The target is a bacterial arsenate reductase.

Target sequence: MSACTLYYNPDCSKCRGALELLEGRGIAPHIVRYLDAPPDAAALERLVGLLGGNARVLLRADEPEYGALGLDDPGLDNAALIAAIVAHPRLLQRPIVVAGGKAAIGRPPQRVLDIF

Starting minibinder sequence: SEEDEAEELEIDALEAIVYPYFEPVIDLKYELRRRGGSPRLLAIVDREKAIGLAMFARVEERRKRLRARMRRRRQ

Predicted structure:
């Protein structure tokens, strides 16, 4: 059985919905509460690769840090964006499911089912 | 094909109807658990949740059948 990981914030309705959908399918993911245990740069690089190679999909543009750090600049590369997320974990888009060498962002939450 | 594209749009529309019904039920479950809600209220919310999960399962089944048909047509 392949390991399944869910990047999760219990205060996020989309994360709660994604978890319920996964559990309803009999999938019990390993929960990463990324605000308490932030992924390092290597983990984020792997996520970027699984999600198509553009780190911008990992950014929450409505966070204050996004504007304050100028992250809308199209000249910033993946490494710069990943470094920003490492420094400011609130920037990380959620939920994210990872299983079997695939990943999906659960927005809307049912997209987490696509990789199964 | 035009029929496959139309069916995919129909499936997307059904999914867009089902999730807004489901999300408030999940939020209520979370709040009741946090506040120590009665077993009776939690049972009602769990039944509503089960209905939402069954709806998603039907939508997902349709999408899987569509995706399989589309793959066969490419071969």
């Amino acid at each position: 059985m392949s390991a399944c990981t869910l990047y999760y914030n219990p205060d996020c309705s989309k994360c709660r919905g994604a978890l319920e959908l996964l559990e309803g399918r009999g999938i019990a993911p390993h929960i990463v509460r990324y605000l308490d245990a932030p992924p390092d740069a290597a983990a984020l690089e792997r996520l970027v690769g699984l999600l198509g190679g553009n780190a911008r999909v990992l950014l929450r543009a409505d966070e204050p840090e996004y504007g304050a750090l100028g992250l809308d600049d199209p000249g910033l590369d993946n490494a710069a964006l990943i470094a920003a997320i490492v420094a400011h974990p609130r920037l990380l888009q959620r939920p994210i499911v990872v299983a079997g060498g695939k990943a999906a962002i659960g927005r809307p939450p049912q997209r987490v089912l696509d990789i199964f | 094909s035009e029929e496959d594209e139309a069916e995919e749009l129909e499936i997307d529309a059904l999914e867009a109807i089902v999730y807004p019904y489901f999300e408030p039920v999940i939020d209520l479950k979370y709040e009741l658990r946090r506040r120590g809600g009665s077993p009776r209220l939690l049972a009602i919310v769990d039944r509503e949740k089960a209905i939402g999960l069954a709806m998603f399962a039907r939508v997902e089944e349709r999408r899987k059948r569509l995706r399989a048909r589309m793959r066969r047509r490419r071969q």

Every structure and every statement about binding that follows comes from computational prediction, and none from measurement.

## Candidate 1: F56Y

With F56Y, the binder scores about level with the starting design. Phe56, on the binder's second helix, rests against the target's Leu21 and Gln110. Tyrosine keeps both contacts and adds a hydrogen bond to Gln110, to little effect, perhaps because the bond only replaces one made with water. The starting sequence remains the working design.

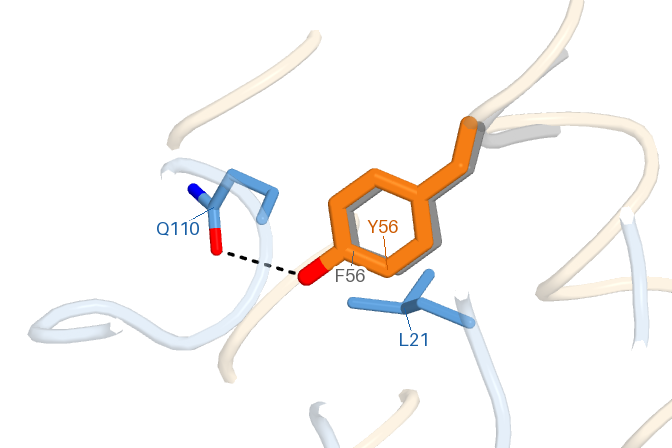
F56Y beside target Leu21 and Gln110, with the old side chain in gray, the new one in orange and target residues in blue. Throughout, dashed lines are the polar contacts of just the one model drawn; only those that persist from model to model count as bonds in the text.

## Candidate 2: I26V+E60F

The pair I26V+E60F is predicted to boost binding. On the first helix, Val26 lies against the target's Arg16 and Glu20, as isoleucine does. On the second, Phe60 trades a salt bridge with target Arg25 for packing against Arg25 and Leu113. The binder's Glu61 takes over the bridge, while its Lys29 stops packing against target Glu20. Added nonpolar contact with the charge pairing preserved is a plausible explanation, although neither mutation is tested alone. Both enter the working design.

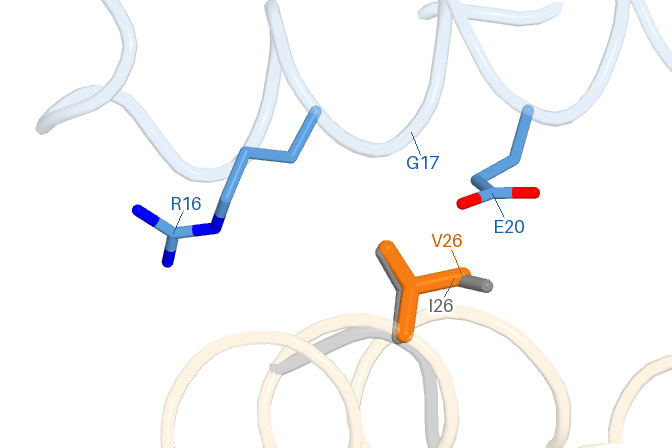
I26V with target Arg16, Gly17 and Glu20.

## Candidate 3: D46E

D46E leaves predicted binding essentially unchanged. Neither acid at this second-helix position holds a lasting contact with the target, and the small packing shifts at the binder's Tyr19 and Phe22 bring no net benefit. Asp46 stays.

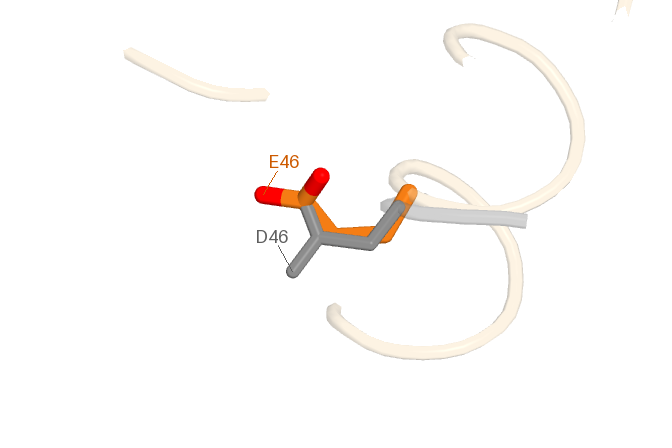
D46E, with no target residue near enough to be drawn.

## Candidate 4: Y30R

Y30R is expected to make a far weaker binder. The ring of Tyr30, on the first helix, covers the target's Pro10 and Arg16. Arginine still touches Arg16 but gives up Pro10 and brings two positive charges together, a likely source of repulsion. The hydrogen bond from binder Glu23 to target Ser13 also disappears, as does the salt bridge from binder Lys29 to target Glu20. Tyr30 is retained.

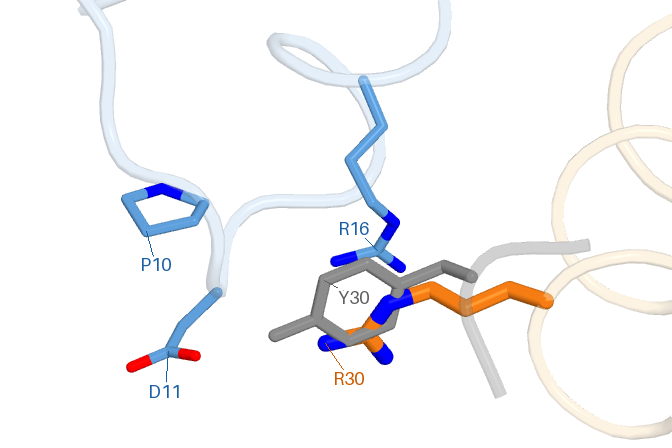
Y30R with target Pro10, Asp11 and Arg16.

## Candidate 5: V59L

The V59L candidate scores far above the working design and replaces it. Neither valine nor leucine at this second-helix site touches the target consistently, so direct contact does not explain the gain. Elsewhere, the binder's Tyr19 now reaches target Gly17 and Leu21, and its Glu23 packs against target Ser13 instead of hydrogen bonding to it. Leucine favors helices more than valine does and may steady the binder's fold.

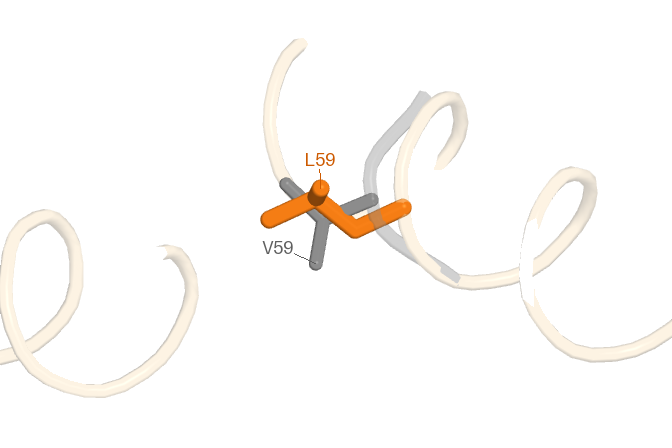
V59L, with no target residue within drawing range.

## Candidate 6: D27Q+K49D

Together, D27Q+K49D are predicted to destabilize the complex severely, and both are dropped. In the working design, Asp27 forms a hydrogen bond with target Ser13 and a salt bridge with Arg16, while Lys49 pairs with target Glu20. The variant cannot be placed reliably on the target, so its contacts are unknown. Neutralizing one charge and reversing the other presumably spoils both pairings, but their shares of the loss cannot be separated.

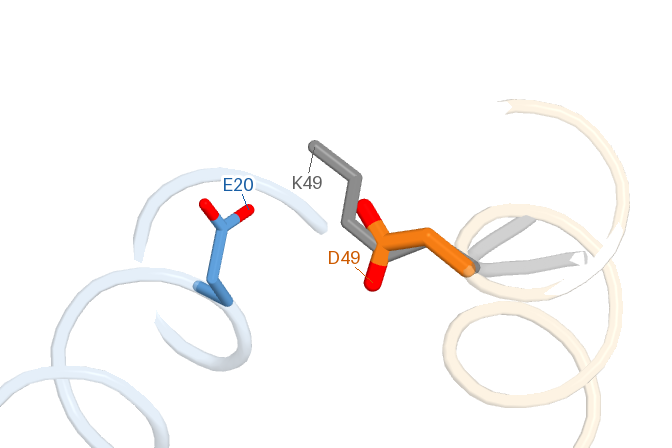
K49D near target Glu20, with the variant superimposed on the earlier design's pose.

## Candidate 7: E23I+D27I

E23I+D27I scores far below the working design and is set aside. These first-helix acids normally meet the target's Ser13 and form salt bridges, Glu23 with target Lys14 and Asp27 with target Arg16. No dependable binding geometry emerges for the variant. Isoleucine side chains offer neither charge nor hydrogen bonds, which probably makes them a poor match for this polar, basic patch.

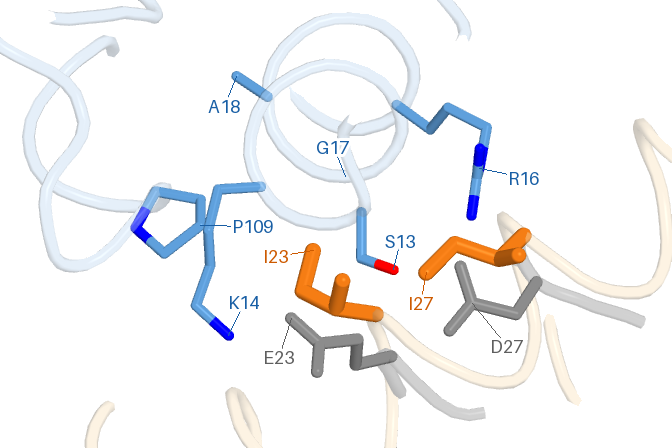
E23I+D27I overlaid on the earlier design's pose, with target residues including Ser13, Lys14 and Arg16.

## Candidate 8: D27S

On its own, D27S is predicted to diminish binding. The short, neutral serine only grazes the target's Ser13 and Arg16, forfeiting aspartate's hydrogen bond and salt bridge. Binder Glu23 gains a hydrogen bond to Ser13 but loses its bridge to target Lys14, and binder Tyr19 leaves target Leu21. This single mutation suggests that the carboxylate at position 27 matters, and Asp27 is kept.

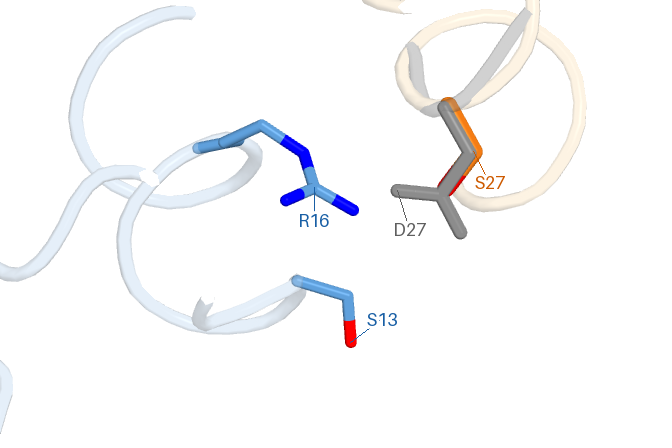
D27S with target Ser13 and Arg16.

## Candidate 9: V26E

A much weaker binder is expected from V26E. Val26 sits against the target's Arg16 and Glu20, whose side chains have nonpolar stems beneath their charged tips. The glutamate variant yields no trustworthy pose, possibly because it would partly bury a negative charge next to Glu20. The working design keeps valine.

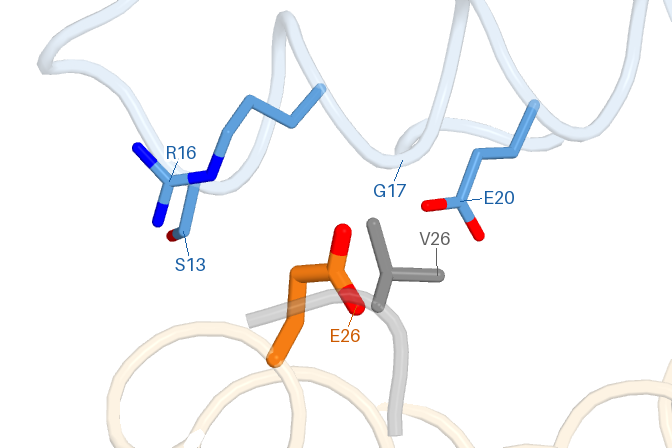
V26E among target Ser13, Arg16, Gly17 and Glu20.

## Candidate 10: G52Y

G52Y is predicted to stabilize the complex and is carried forward. Position 52, on the second helix, has no persistent target contact before or after, and binder Tyr19 actually withdraws from target Gly17 and Leu21. The contacts therefore do not account for the improvement. One possibility is that replacing a flexible glycine firms up the helix.

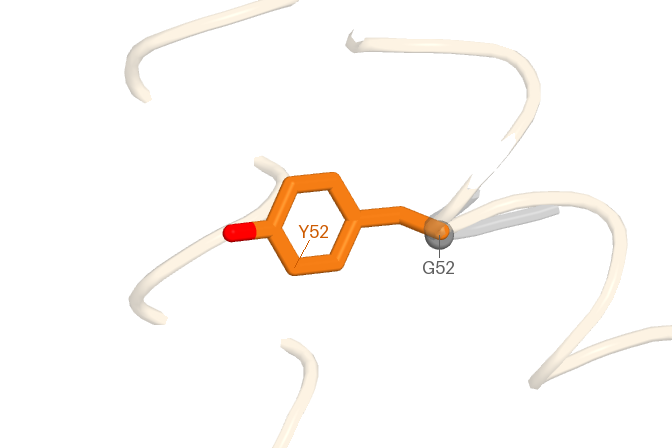
G52Y, with no target residue close enough to show.

## Candidate 11: Y19G+K64R

The double mutant Y19G+K64R scores below the working design and is not adopted. Tyr19, on the first helix, leans on target Pro109, whereas glycine merely brushes Gln110. Neighboring contacts rearrange: binder Glu23 moves from target Ser13 to Pro109, and Asp27 loses its hydrogen bond to Ser13. Position 64 has no regular target partner with either side chain, so losing the ring and loosening the helix at 19 seems the likelier cause, though it is not isolated.

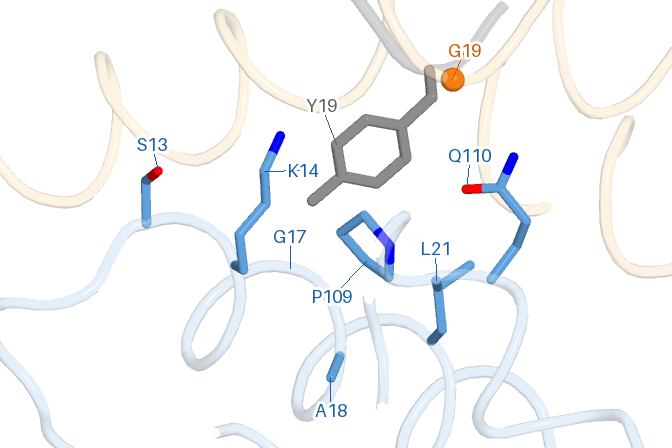
Y19G with nearby target residues, including Pro109 and Gln110.

## Candidate 12: E15M

E15M makes no appreciable difference to predicted binding. Methionine preserves this first-helix position's packing against target Gln110 but cannot form glutamate's salt bridge with Arg111. Meanwhile, binder Tyr19 regains target Gly17 and Leu21, and binder Arg63 hydrogen bonds to the backbone of target Leu113. The bridge may be dispensable, or these changes may offset its loss. Glu15 remains.

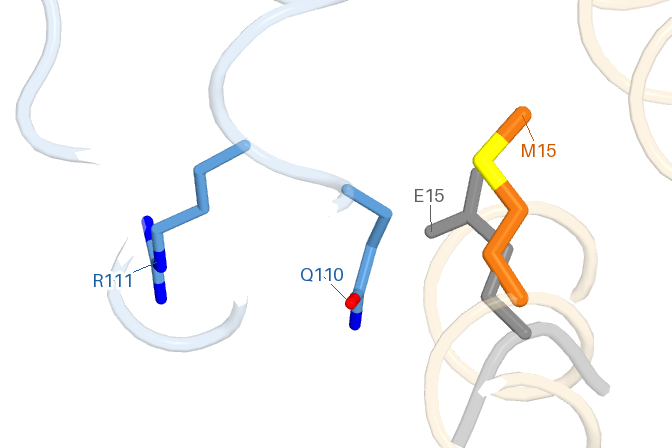
E15M beside target Gln110 and Arg111.

## Candidate 13: F22N

F22N is predicted to diminish binding sharply. From the first helix, Phe22 lays its ring against the target's Glu20 and Leu21. With asparagine, the binder has no well-defined placement on the target. A small polar amide probably cannot supply the nonpolar cover that the ring gives Leu21, and the mutation is discarded.

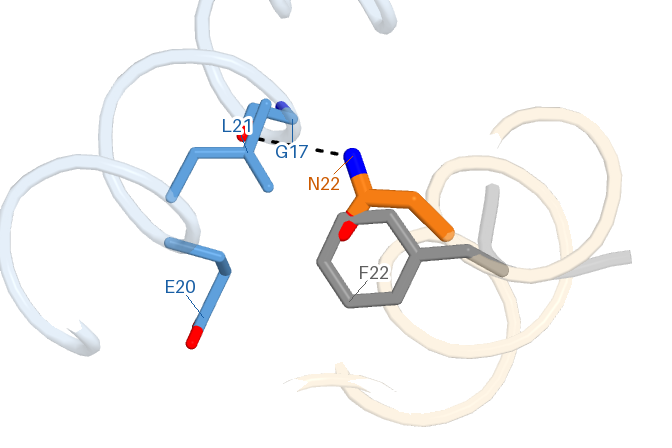
F22N with target Gly17, Glu20 and Leu21.

## Candidate 14: D12E+K49A

D12E+K49A scores on a par with the working design, which is left as it is. Either acid at binder position 12 scarcely reaches target Arg111. On the second helix, Ala49 loses lysine's packing and salt bridge with target Glu20, while binder Lys29 adds packing against that residue. The Lys49 bridge thus appears expendable here, perhaps because a second lysine serves the same partner.

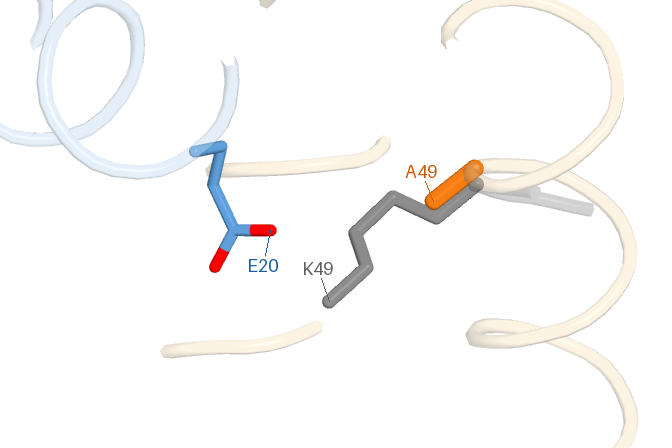
K49A opposite target Glu20.

## Candidate 15: L53I+A57R

The L53I+A57R variant is expected to be a weaker binder, and neither second-helix mutation is kept. Ile53 maintains leucine's contact with target Leu21 and adds Gly24. Ala57 hardly meets target Arg25, whereas Arg57 presses against it with a like charge. Repulsion there, or isoleucine's poorer fit in a helix, could outweigh the salt bridge that binder Glu61 gains with Arg25.

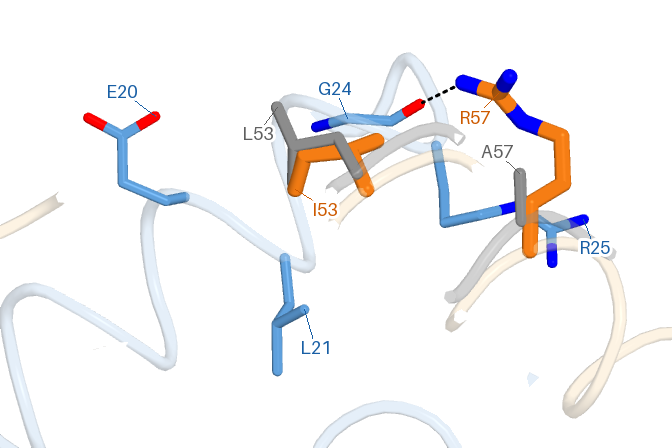
L53I+A57R with target Glu20, Leu21, Gly24 and Arg25.

## Candidate 16: Y19W+L53A

Combining Y19W+L53A is predicted to destabilize the complex greatly. Trp19 keeps the contact with target Pro109 and extends to Gly17 and Leu21. However, Ala53 no longer reaches Leu21, and binder Phe22 slips off target Glu20. The loss may reflect a gap left by Leu53, an awkward fit of the larger ring, or both. The working design is unchanged.

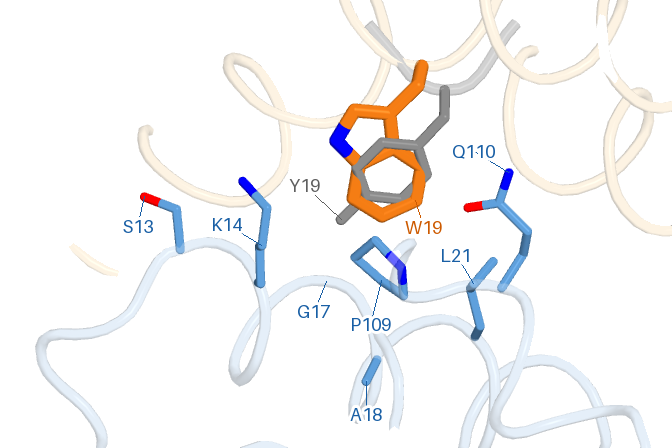
Y19W with surrounding target residues, including Gly17, Leu21 and Pro109.

## Candidate 17: V26D

With V26D, the binder scores far below the working design, so Val26 stays. Valine's packing against target Arg16 and Glu20 gives way to a complex that cannot be modelled with confidence. Aspartate thus behaves like glutamate, supporting the inference that this site accepts nonpolar side chains such as valine and isoleucine but disfavors acids of either length.

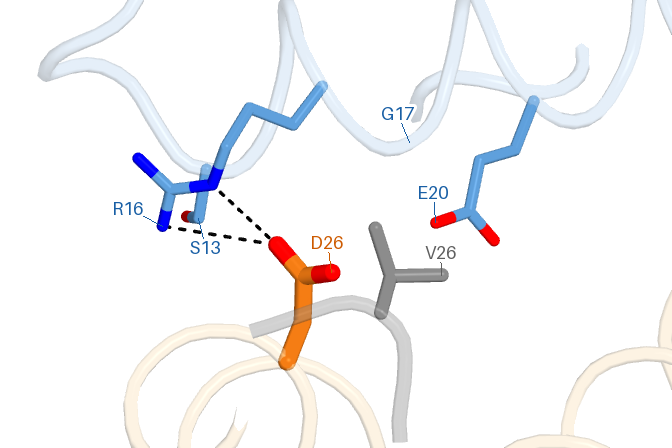
V26D among target Ser13, Arg16, Gly17 and Glu20.

## Candidate 18: K29E

Predicted binding holds roughly steady under K29E, even though a salt bridge from the first helix to target Glu20 becomes a meeting of like charges. Binder Tyr19 picks up target Leu21, and Tyr30 releases target Pro10. Position 29 may be exposed enough for water to screen its charge. The mutation is not carried forward.

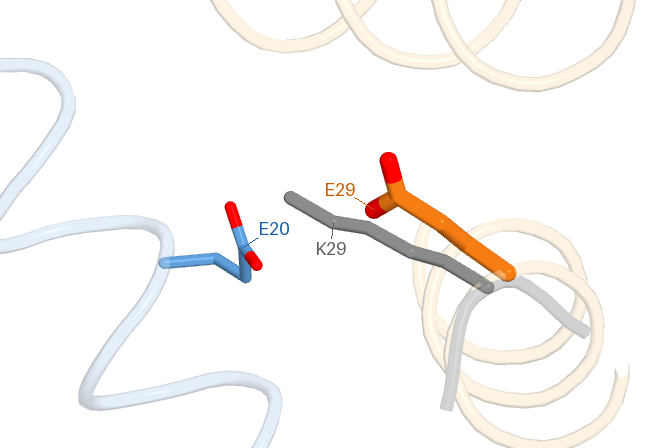
K29E beside target Glu20.

## Candidate 19: R74A

R74A scores about the same as the working design, which retains Arg74. The position lies at the end of the second helix, where neither arginine nor alanine engages the target in any sustained way.

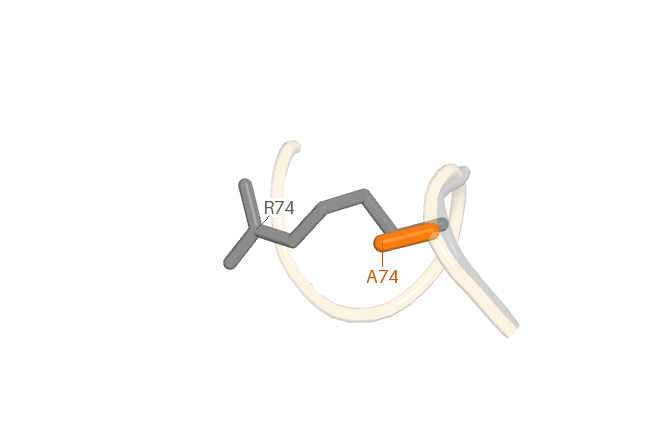
R74A, with no target residue near enough to appear.

## The final design and the target's preferences

The best design overall is candidate 10, which carries I26V+G52Y+V59L+E60F. It scores far above the starting design, and its interface is predicted with confidence.

Final sequence: SEEDEAEELEIDALEAIVYPYFEPVVDLKYELRRRGGSPRLLAIVDREKAIYLAMFARLFERRKRLRARMRRRRQ

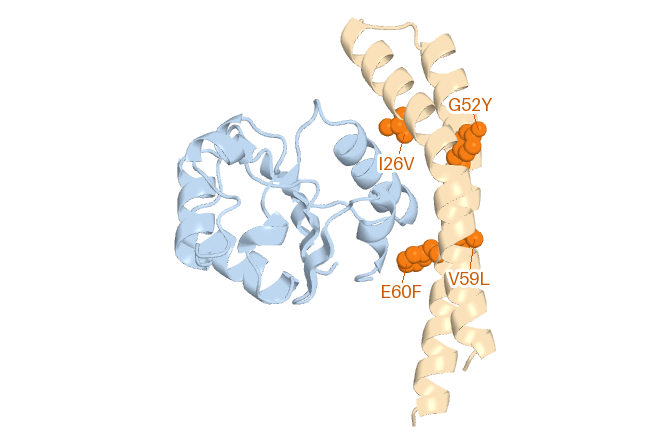
The whole final complex, with the target in pale blue, the binder in pale orange and side chains that differ from the start as orange spheres.

The predictions favor a nonpolar center laid along the target helix bearing Arg16, Glu20 and Leu21. The binder supplies an aromatic ring at 22, a small or medium aliphatic residue at 26, leucine at 53, and phenylalanine or tyrosine at 56. Further rings extend this surface: Tyr19 against target Pro109, Tyr30 against Pro10 and Arg16, and Phe60 against Arg25, Leu113 and Phe116. Beside it, the target's Ser13, Lys14 and Arg16 are best met by binder acids, most clearly Asp27 and probably Glu23. Binder Tyr52 and Leu59 are also favored despite lacking steady target contacts, possibly because they support the fold.

The salt bridges from binder positions 15, 29 and 49 appear individually dispensable, and positions 12, 46 and 74 tolerate the mutations tried. The predictions argue against an acid at 26, a small polar residue at 22, removal of the charge at 27, and arginine at 30 facing target Arg16. Less directly, the paired mutations also caution against trimming the side chains at 19 or 53, or placing a positive charge at 57 against target Arg25.